# Mutating a minibinder against a Desulfitobacterium methyltransferase

The target is the MtaA/CmuA methyltransferase from Desulfitobacterium hafniense, possibly just one domain of it.

Target sequence: MLDTILEPKRTFNFINELSSIPIEFAKAQFEAGADMITWADHVTSDLISAKLYEEFVLPIHKLAAAKLENRGPIILHICGNVMERLDLIKKTGFKIFHIDSRNDIQKAVELCSDNILLTGSINNPYTLTNGSTSDVKKEVRRNIEQGIKLISPECAIPFKVPNANLLELVNSIHRAPLSSLGKTKS

Starting binder sequence: MRLRIRFFFDPSGDAHLFIAYRDDDSPYELILVVNVSGVSFEEALEVARNYARLILLAREEARRRRR

The predicted pose of the binder on its target:
């Protein structure tokens, strides 16, 4: 912490060296034939403020997006409520952001529409793991109405989600009314 | 129909299955990231098979949903 304030060049070199291994690993995956990967680290919005994100994490995200720009789409994921830092996230250069259910999804879609595509935000523990198929159906419909086009669980899921809920997740993207995209006031 | 299932590691070294599914009659895409860290390779393959089977079953139901 004090080193960051007093020695910003030294702190930047340290952050840059720590990020190099994940970046080279991402490059190797694209060279092996991947056409998309996910960038997720353990730095959640519950652990750091928007100011700390801007100062310490955002430079790493920008560096990764820049160094991987021509390799393929990368999905950035940050757990937690990110509403206060969405303006920073959309400036990272990543093309897709994986958002969780603790956010105002409609507002997030509106804020990010020009810069970054959102995927999410079906709740894992209360809906996918422990909810009913009716709960899954309702939440998928709500996400679609809020403007999500890439439907996904809110984060990486354990493989223990009930099969009935997985089936309903898939069925719900097939049953979504096409008119939901055309129901805007003409 | 497009169904892609890939294995990858995130920056912290956790192993994942990436699954992307889209069918021509839907404007929406499904993306799943499944954490398979700490399981055997055989268990990860079985998870992938289960997800593929469920997606294909749902697609068949959707093709029949006309009635």
């Amino acid at each position: 912490m004090l080193d960051t304030i007093l020695e910003p060049k030294r702190t930047f070199n340290f952050i840059n060296e720590l990020s190099s291994i994940p970046i080279e690993f991402a490059k190797a995956q694209f060279e092996a034939g991947a056409d998309m990967i996910t960038w997720a680290d353990h730095v959640t919005s519950d652990l750091i403020s928007a100011k700390l994100y801007e100062e310490f994490v955002l430079p790493i995200h920008k560096l990764a997006a820049a160094k991987l720009e021509n390799r393929g789409p990368i999905i950035l994921h940050i757990c937690g409520n990110v509403m206060e830092r969405l303006d920073l996230i959309k400036k990272t250069g990543f093309k897709i952001f994986h958002i969780d259910s603790r956010n105002d999804i409609q507002k997030a879609v509106e804020l990010c529409s020009d810069n970054i595509l959102l995927t999410g935000s079906i709740n894992n523990p209360y809906t996918l793991t422990n909810g009913s198929t009716s709960d899954v159906k309702k939440e998928v419909r709500r996400n679609i109405e809020q403007g999500i086009k890439l439907i996904s669980p809110e984060c990486a899921i354990p493989f223990k989600v009930p099969n009935a809920n997985l089936l309903e997740l898939v069925n719900s993207i097939h049953r979504a009314p096409l008119s939901s995209l055309g129901k805007t006031k003409s | 129909m497009r169904l892609r299932i890939r294995f990858f590691f995130d920056p912290s070294g956790d192993a994942h299955l990436f699954i992307a599914y889209r069918d021509d009659d839907s404007p929406y895409e499904l993306i799943l990231v499944v954490n398979v860290s700490g399981v055997s390779f055989e268990e990860a393959l079985e998870v992938a098979r289960n997800y593929a089977r469920l997606i294909l079953l749902a697609r068949e139901e959707a093709r029949r949903r006309r009635r």

All structures and binding outcomes here are computed predictions, and none has been measured.

## 1. Y51L

Modelling Y51L suggests unchanged binding to the target. Tyr51, on the binder's helix, rests against the target's Ile157 and Leu166, whereas the shorter leucine only grazes Leu166. The binder's Phe8 and Phe9 make new contacts elsewhere, which may compensate, or the ring may simply contribute little. The starting design remains the reference.

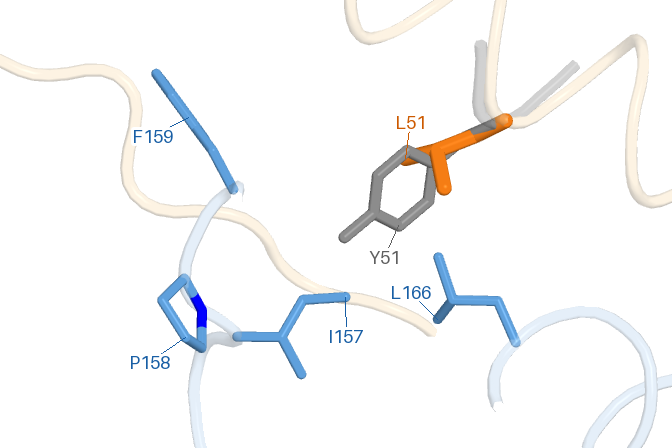
Close-up of Y51L with target residues Ile157, Pro158, Phe159 and Leu166, showing the old side chain in gray, the new one in orange and the target's residues in blue. Dashes in these pictures mark polar contacts in a single prediction; only those that persist from model to model count as bonds in the text.

## 2. S12D/L32E

If S12D/L32E is introduced, binding is predicted to weaken greatly. Like the serine, Asp12 hydrogen-bonds from a binder loop to the target's His42. Glu32, on the binder's third strand, still meets the target's Pro153, so the contacts alone don't explain the loss. Burying a carboxylate where leucine sat in nonpolar surroundings is a plausible cost, but the mutations are not tested separately. Both are dropped.

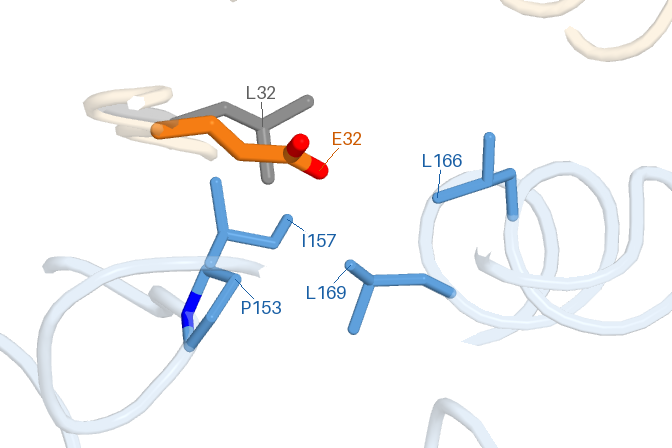
L32E with target residues Pro153, Ile157, Leu166 and Leu169.

## 3. V33I/Y51H

The V33I/Y51H variant shows essentially unchanged predicted binding. On the binder's third strand, Ile33 keeps valine's contact with the target's Ala156 and its backbone hydrogen bonding to Ile157. His51 gives up tyrosine's packing and only brushes the target's Phe159 and Leu166, again suggesting that position 51 is forgiving. The reference stays.

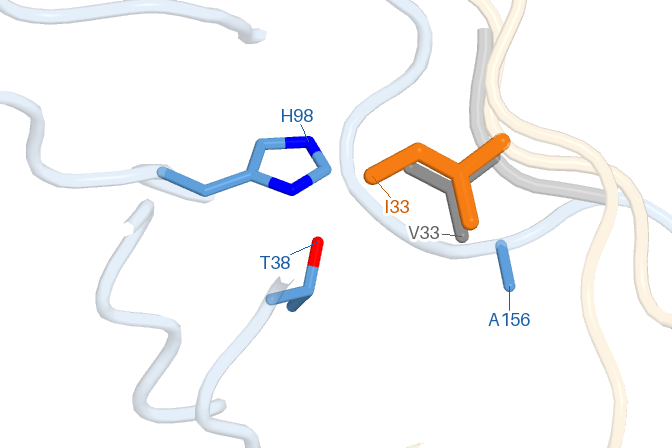
V33I with target residues Thr38, His98 and Ala156.

## 4. R65T

For the R65T variant, the predicted affinity holds steady. Arg65, near the end of the binder's helix, makes only glancing contact with the target's Arg175, and threonine makes no lasting contact at all. Separating two positive charges might seem useful, but these probably meet too loosely to matter. The mutation is not kept.

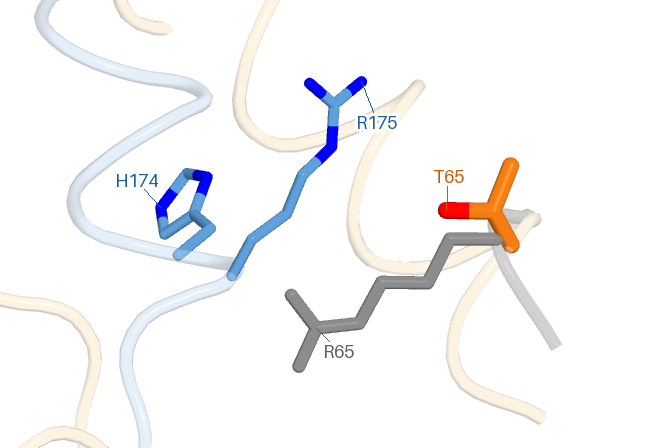
R65T with target residues His174 and Arg175.

## 5. P11Y

Carrying P11Y, the binder is expected to attach about as firmly as the reference. Pro11, in the loop after the binder's first strand, nestles against the target's Pro22, Trp39 and Ala40. Tyrosine is larger yet retains only Pro22, which suggests that the other contacts are dispensable. Proline stays.

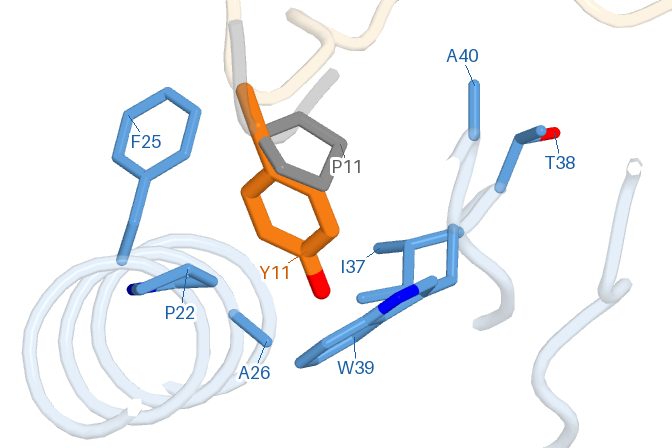
P11Y with target residues including Pro22, Phe25, Trp39 and Ala40.

## 6. Y51F

Modelling Y51F suggests no real change in binding. Phenylalanine lies against the target's Ile157 and Leu166 just as tyrosine does. The missing hydroxyl apparently adds nothing against these hydrocarbon side chains, and the reference is unchanged.

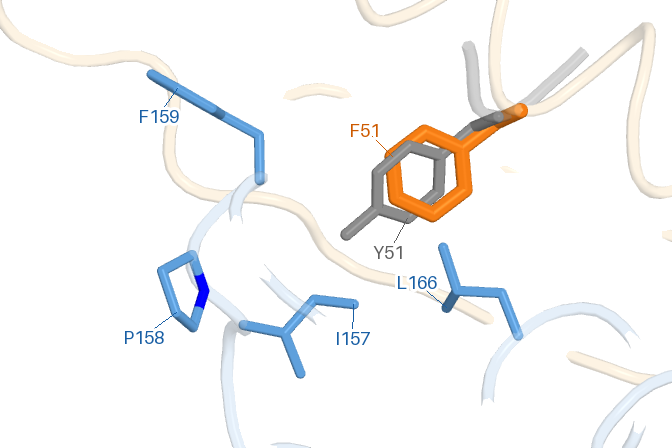
Y51F with target residues Ile157, Pro158, Phe159 and Leu166.

## 7. F18K

With F18K in the binder, binding is predicted to weaken. Phe18, on the binder's second strand, sits against the target's Met36. Lysine trades that contact for a hydrogen bond to the target's Thr38, and the binder's Ser12 loses its bond to His42. One new hydrogen bond probably cannot pay for removing a hydrophobic contact and partly desolvating a charge. Phe18 is retained.

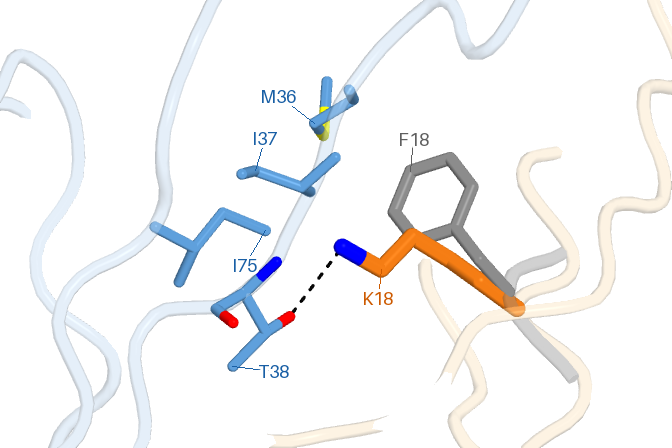
F18K with target residues Met36, Ile37, Thr38 and Ile75.

## 8. R65I

The R65I variant shows about the same computed binding as the reference. Isoleucine skims the target's Arg175, as arginine does. With charged, polar and hydrophobic side chains all faring alike, binder position 65 looks peripheral. The mutation is set aside.

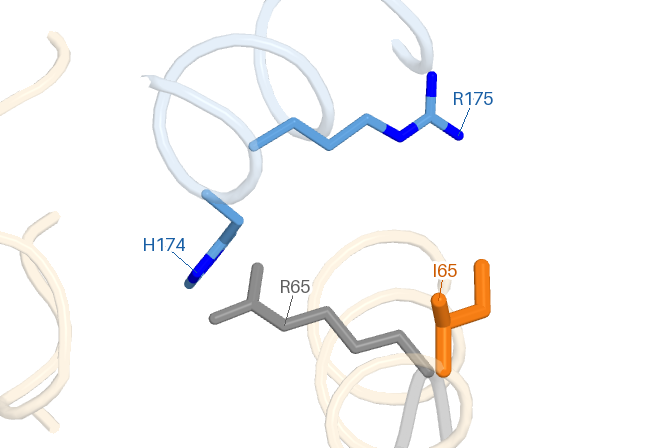
R65I with target residues His174 and Arg175.

## 9. I31M

For the I31M variant, the predicted affinity improves. Ile31, on the binder's third strand, touches the target's Ile75 and Leu150 and pairs through its backbone with Ile151. Methionine preserves all of this and also reaches the target's His98, Thr119 and Ser152. Its longer, flexible side chain seems to fill space that branched isoleucine cannot, without bringing in a charge. Next door, the binder's Leu30 gains contact with Ile151, while Glu29 loses Leu150. This mutant becomes the reference.

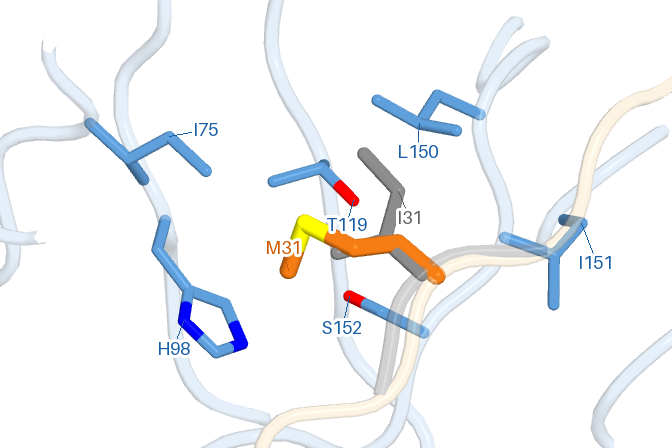
I31M with target residues Ile75, His98, Thr119, Leu150, Ile151 and Ser152.

## 10. V33I

Carrying V33I, the binder should attach as firmly as the new reference, according to the prediction. Both side chains touch the target's Ala156, and the backbone pairing with Ile157 persists. The extra carbon finds no new partner, which may be why added length does nothing here. Valine stays.

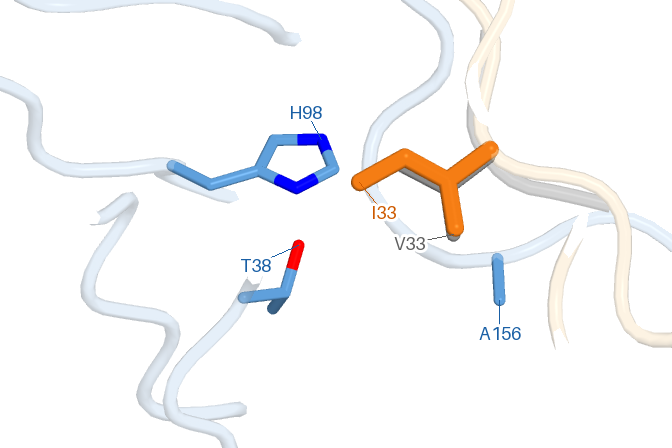
V33I with target residues Thr38, His98 and Ala156.

## 11. F9G

Modelling F9G suggests better binding. Phe9, on the binder's first strand, leans on the target's Phe25 and hydrogen-bonds through its backbone to Gln29, while glycine has no persistent contact. The gain may therefore be indirect, with the strand settling differently once the ring is gone.

The surrounding contacts do shift. The binder's Arg6 exchanges a salt bridge to the target's Asp35 for contact with Ala34 and a hydrogen bond to the Met36 backbone. The binder's Phe18 also takes over from Phe8 against the target's Thr38. F9G joins I31M in the reference.

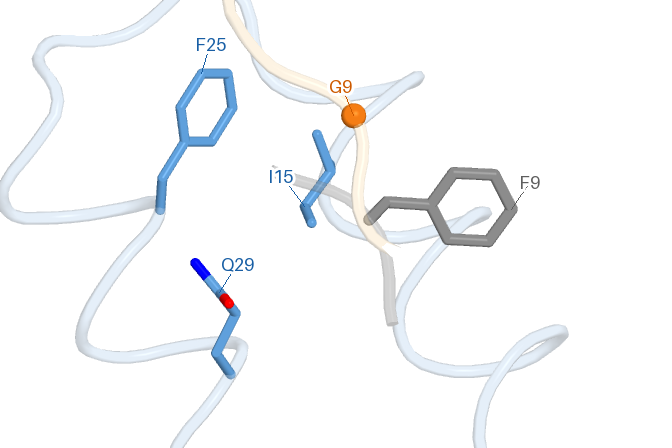
F9G with target residues Ile15, Phe25 and Gln29.

## 12. Y28R

If Y28R is introduced, binding is expected to weaken. Tyr28, in the loop before the binder's third strand, lies against the target's Ile144 and Lys149. Arginine keeps both and adds Ile173, though the binder's Ile55 loses touch with Val170. A positive charge beside a lysine and hydrophobic side chains is probably a poor substitute for a neutral ring. Tyrosine is kept.

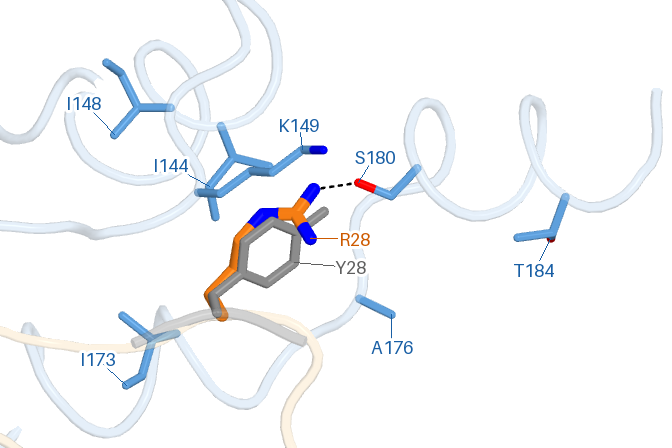
Y28R with target residues including Ile144, Lys149, Ile173 and Ala176.

## 13. P27T

The P27T variant shows reduced predicted binding. At this binder loop position, proline and threonine both only graze the target's Lys149, so direct contacts don't explain it. Proline's restricted backbone may help position the loop leading into the third strand. Farther away, the binder's Arg6 swaps its bond to the target's Met36 backbone for the earlier Asp35 salt bridge. The reference stands.

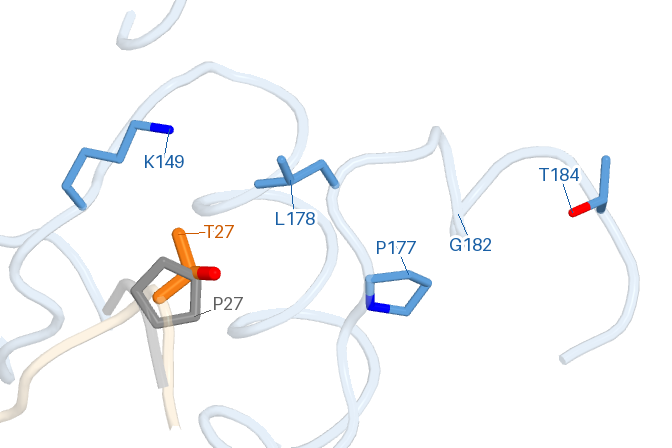
P27T with target residues including Lys149, Pro177 and Leu178.

## 14. P27G/Y51F

For the P27G/Y51F variant, the computed affinity declines. Gly27 loses proline's faint contact with the target's Lys149. Phe51 touches the target's Ile157 as well as Leu166, where tyrosine in this reference meets only Leu166. Since Y51F was neutral in the starting design and P27T was harmful, a loosened loop is the likelier cause, although P27G is not tested alone. Neither mutation is kept.

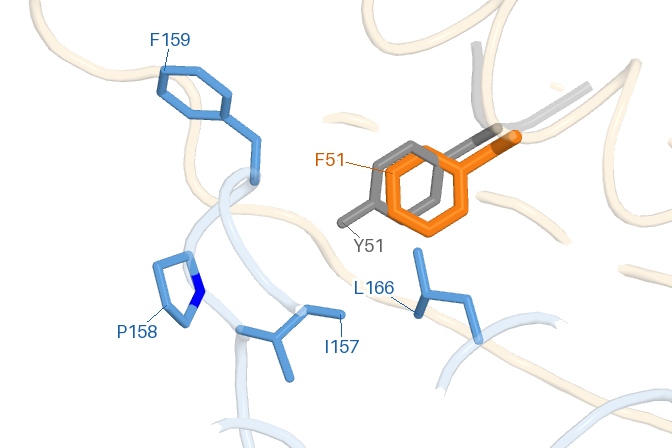
Y51F with target residues Ile157, Pro158, Phe159 and Leu166.

## 15. S12G/L54I

Carrying S12G/L54I, the binder is predicted to attach more firmly. Ser12 now only brushes the target's His42, and glycine lets go of it. On the binder's helix, Ile54 meets the same target residues as leucine: Asn163, Leu166 and Leu167. The contacts don't account for the gain. An easier turn or a closer helix fit could contribute, but neither mutation can be credited alone. Both enter the reference.

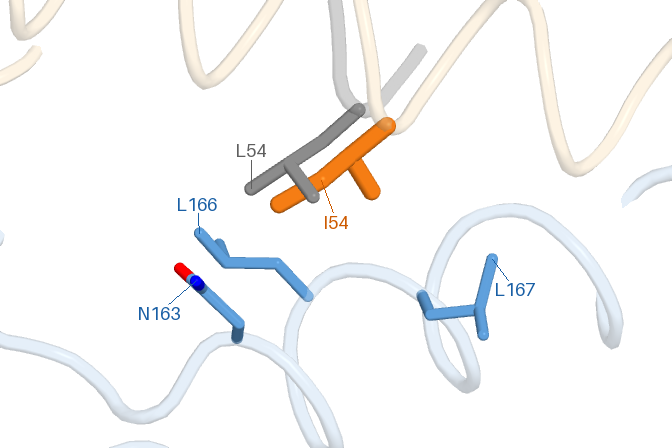
L54I with target residues Asn163, Leu166 and Leu167.

## 16. V39N/I55F

Modelling V39N/I55F suggests much poorer binding. Asn39, in the loop before the binder's helix, still touches the target's Phe159, but offers that ring a polar amide in place of valine's methyl groups. Phe55 presses against the target's Val170, which isoleucine only skims. Meanwhile, the binder's Tyr21 loses its packing against the target's His174, and Arg66 loses its hydrogen bond to that residue's backbone. The bulky ring may displace the helix, the amide may be poorly accommodated, or both. The pair is dropped.

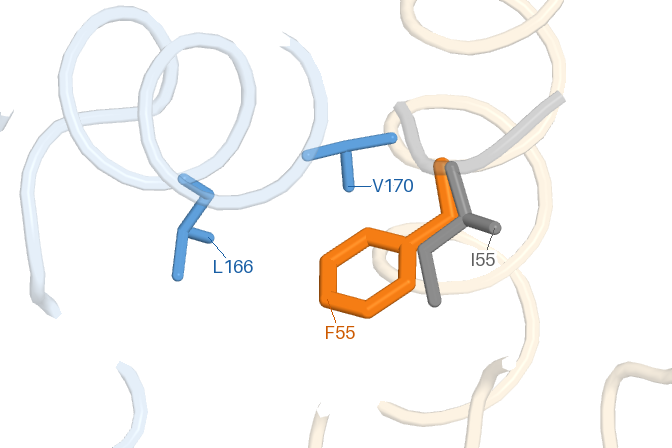
I55F with target residues Leu166 and Val170.

## What the predictions favor

The best design carries F9G/S12G/I31M/L54I. It is predicted to bind far better than the starting design, with a confidently modelled interface.

Final binder sequence: MRLRIRFFGDPGGDAHLFIAYRDDDSPYELMLVVNVSGVSFEEALEVARNYARIILLAREEARRRRR

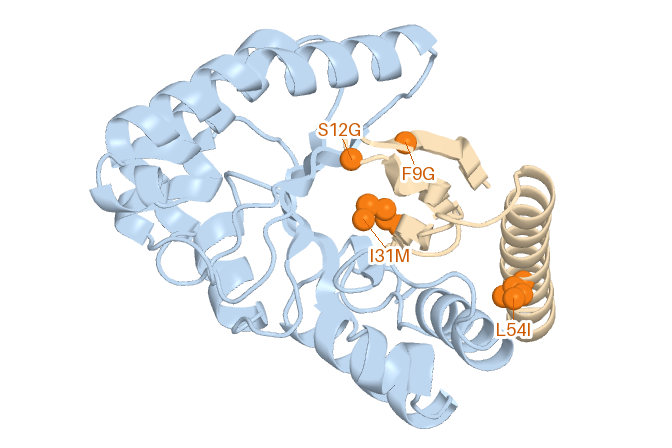
The whole final complex, with the target in pale blue, the binder in pale orange and the side chains that differ from the start as orange spheres.

The predictions favor a binder strand that pairs backbone to backbone with the target, joining Glu29 to Lys149 and Ile151, Met31 to Ile151, and Val33 and Asn35 to Ile157. The clearest side-chain preference is at binder position 31, where long, flexible methionine reaches the target's His98, Thr119 and Ser152.

Around that strand, the modelled interface is largely hydrophobic. The binder's Leu32 covers the target's Pro153, and Val34, Val39 and Val47 gather around Phe159. Binder residues Tyr51, Ile54, Leu57 and Ala58 line the target helix bearing Leu166, Leu167 and Val170, with hydrogen bonds from Asn50 to Asn163 and Tyr21 to His174 at either end.

Elsewhere on the binder, the predictions favor aromatic rings over positive charges at 18 and 28, proline at 27, and glycine over phenylalanine at 9. Gly12 and Ile54 are supported only as a pair, while positions 11, 33, 51 and 65 tolerate the substitutions tried without gaining from them. The largest predicted losses come from double mutants, so they argue only tentatively against acids at 12 and 32, a polar side chain at 39 and extra bulk at 55.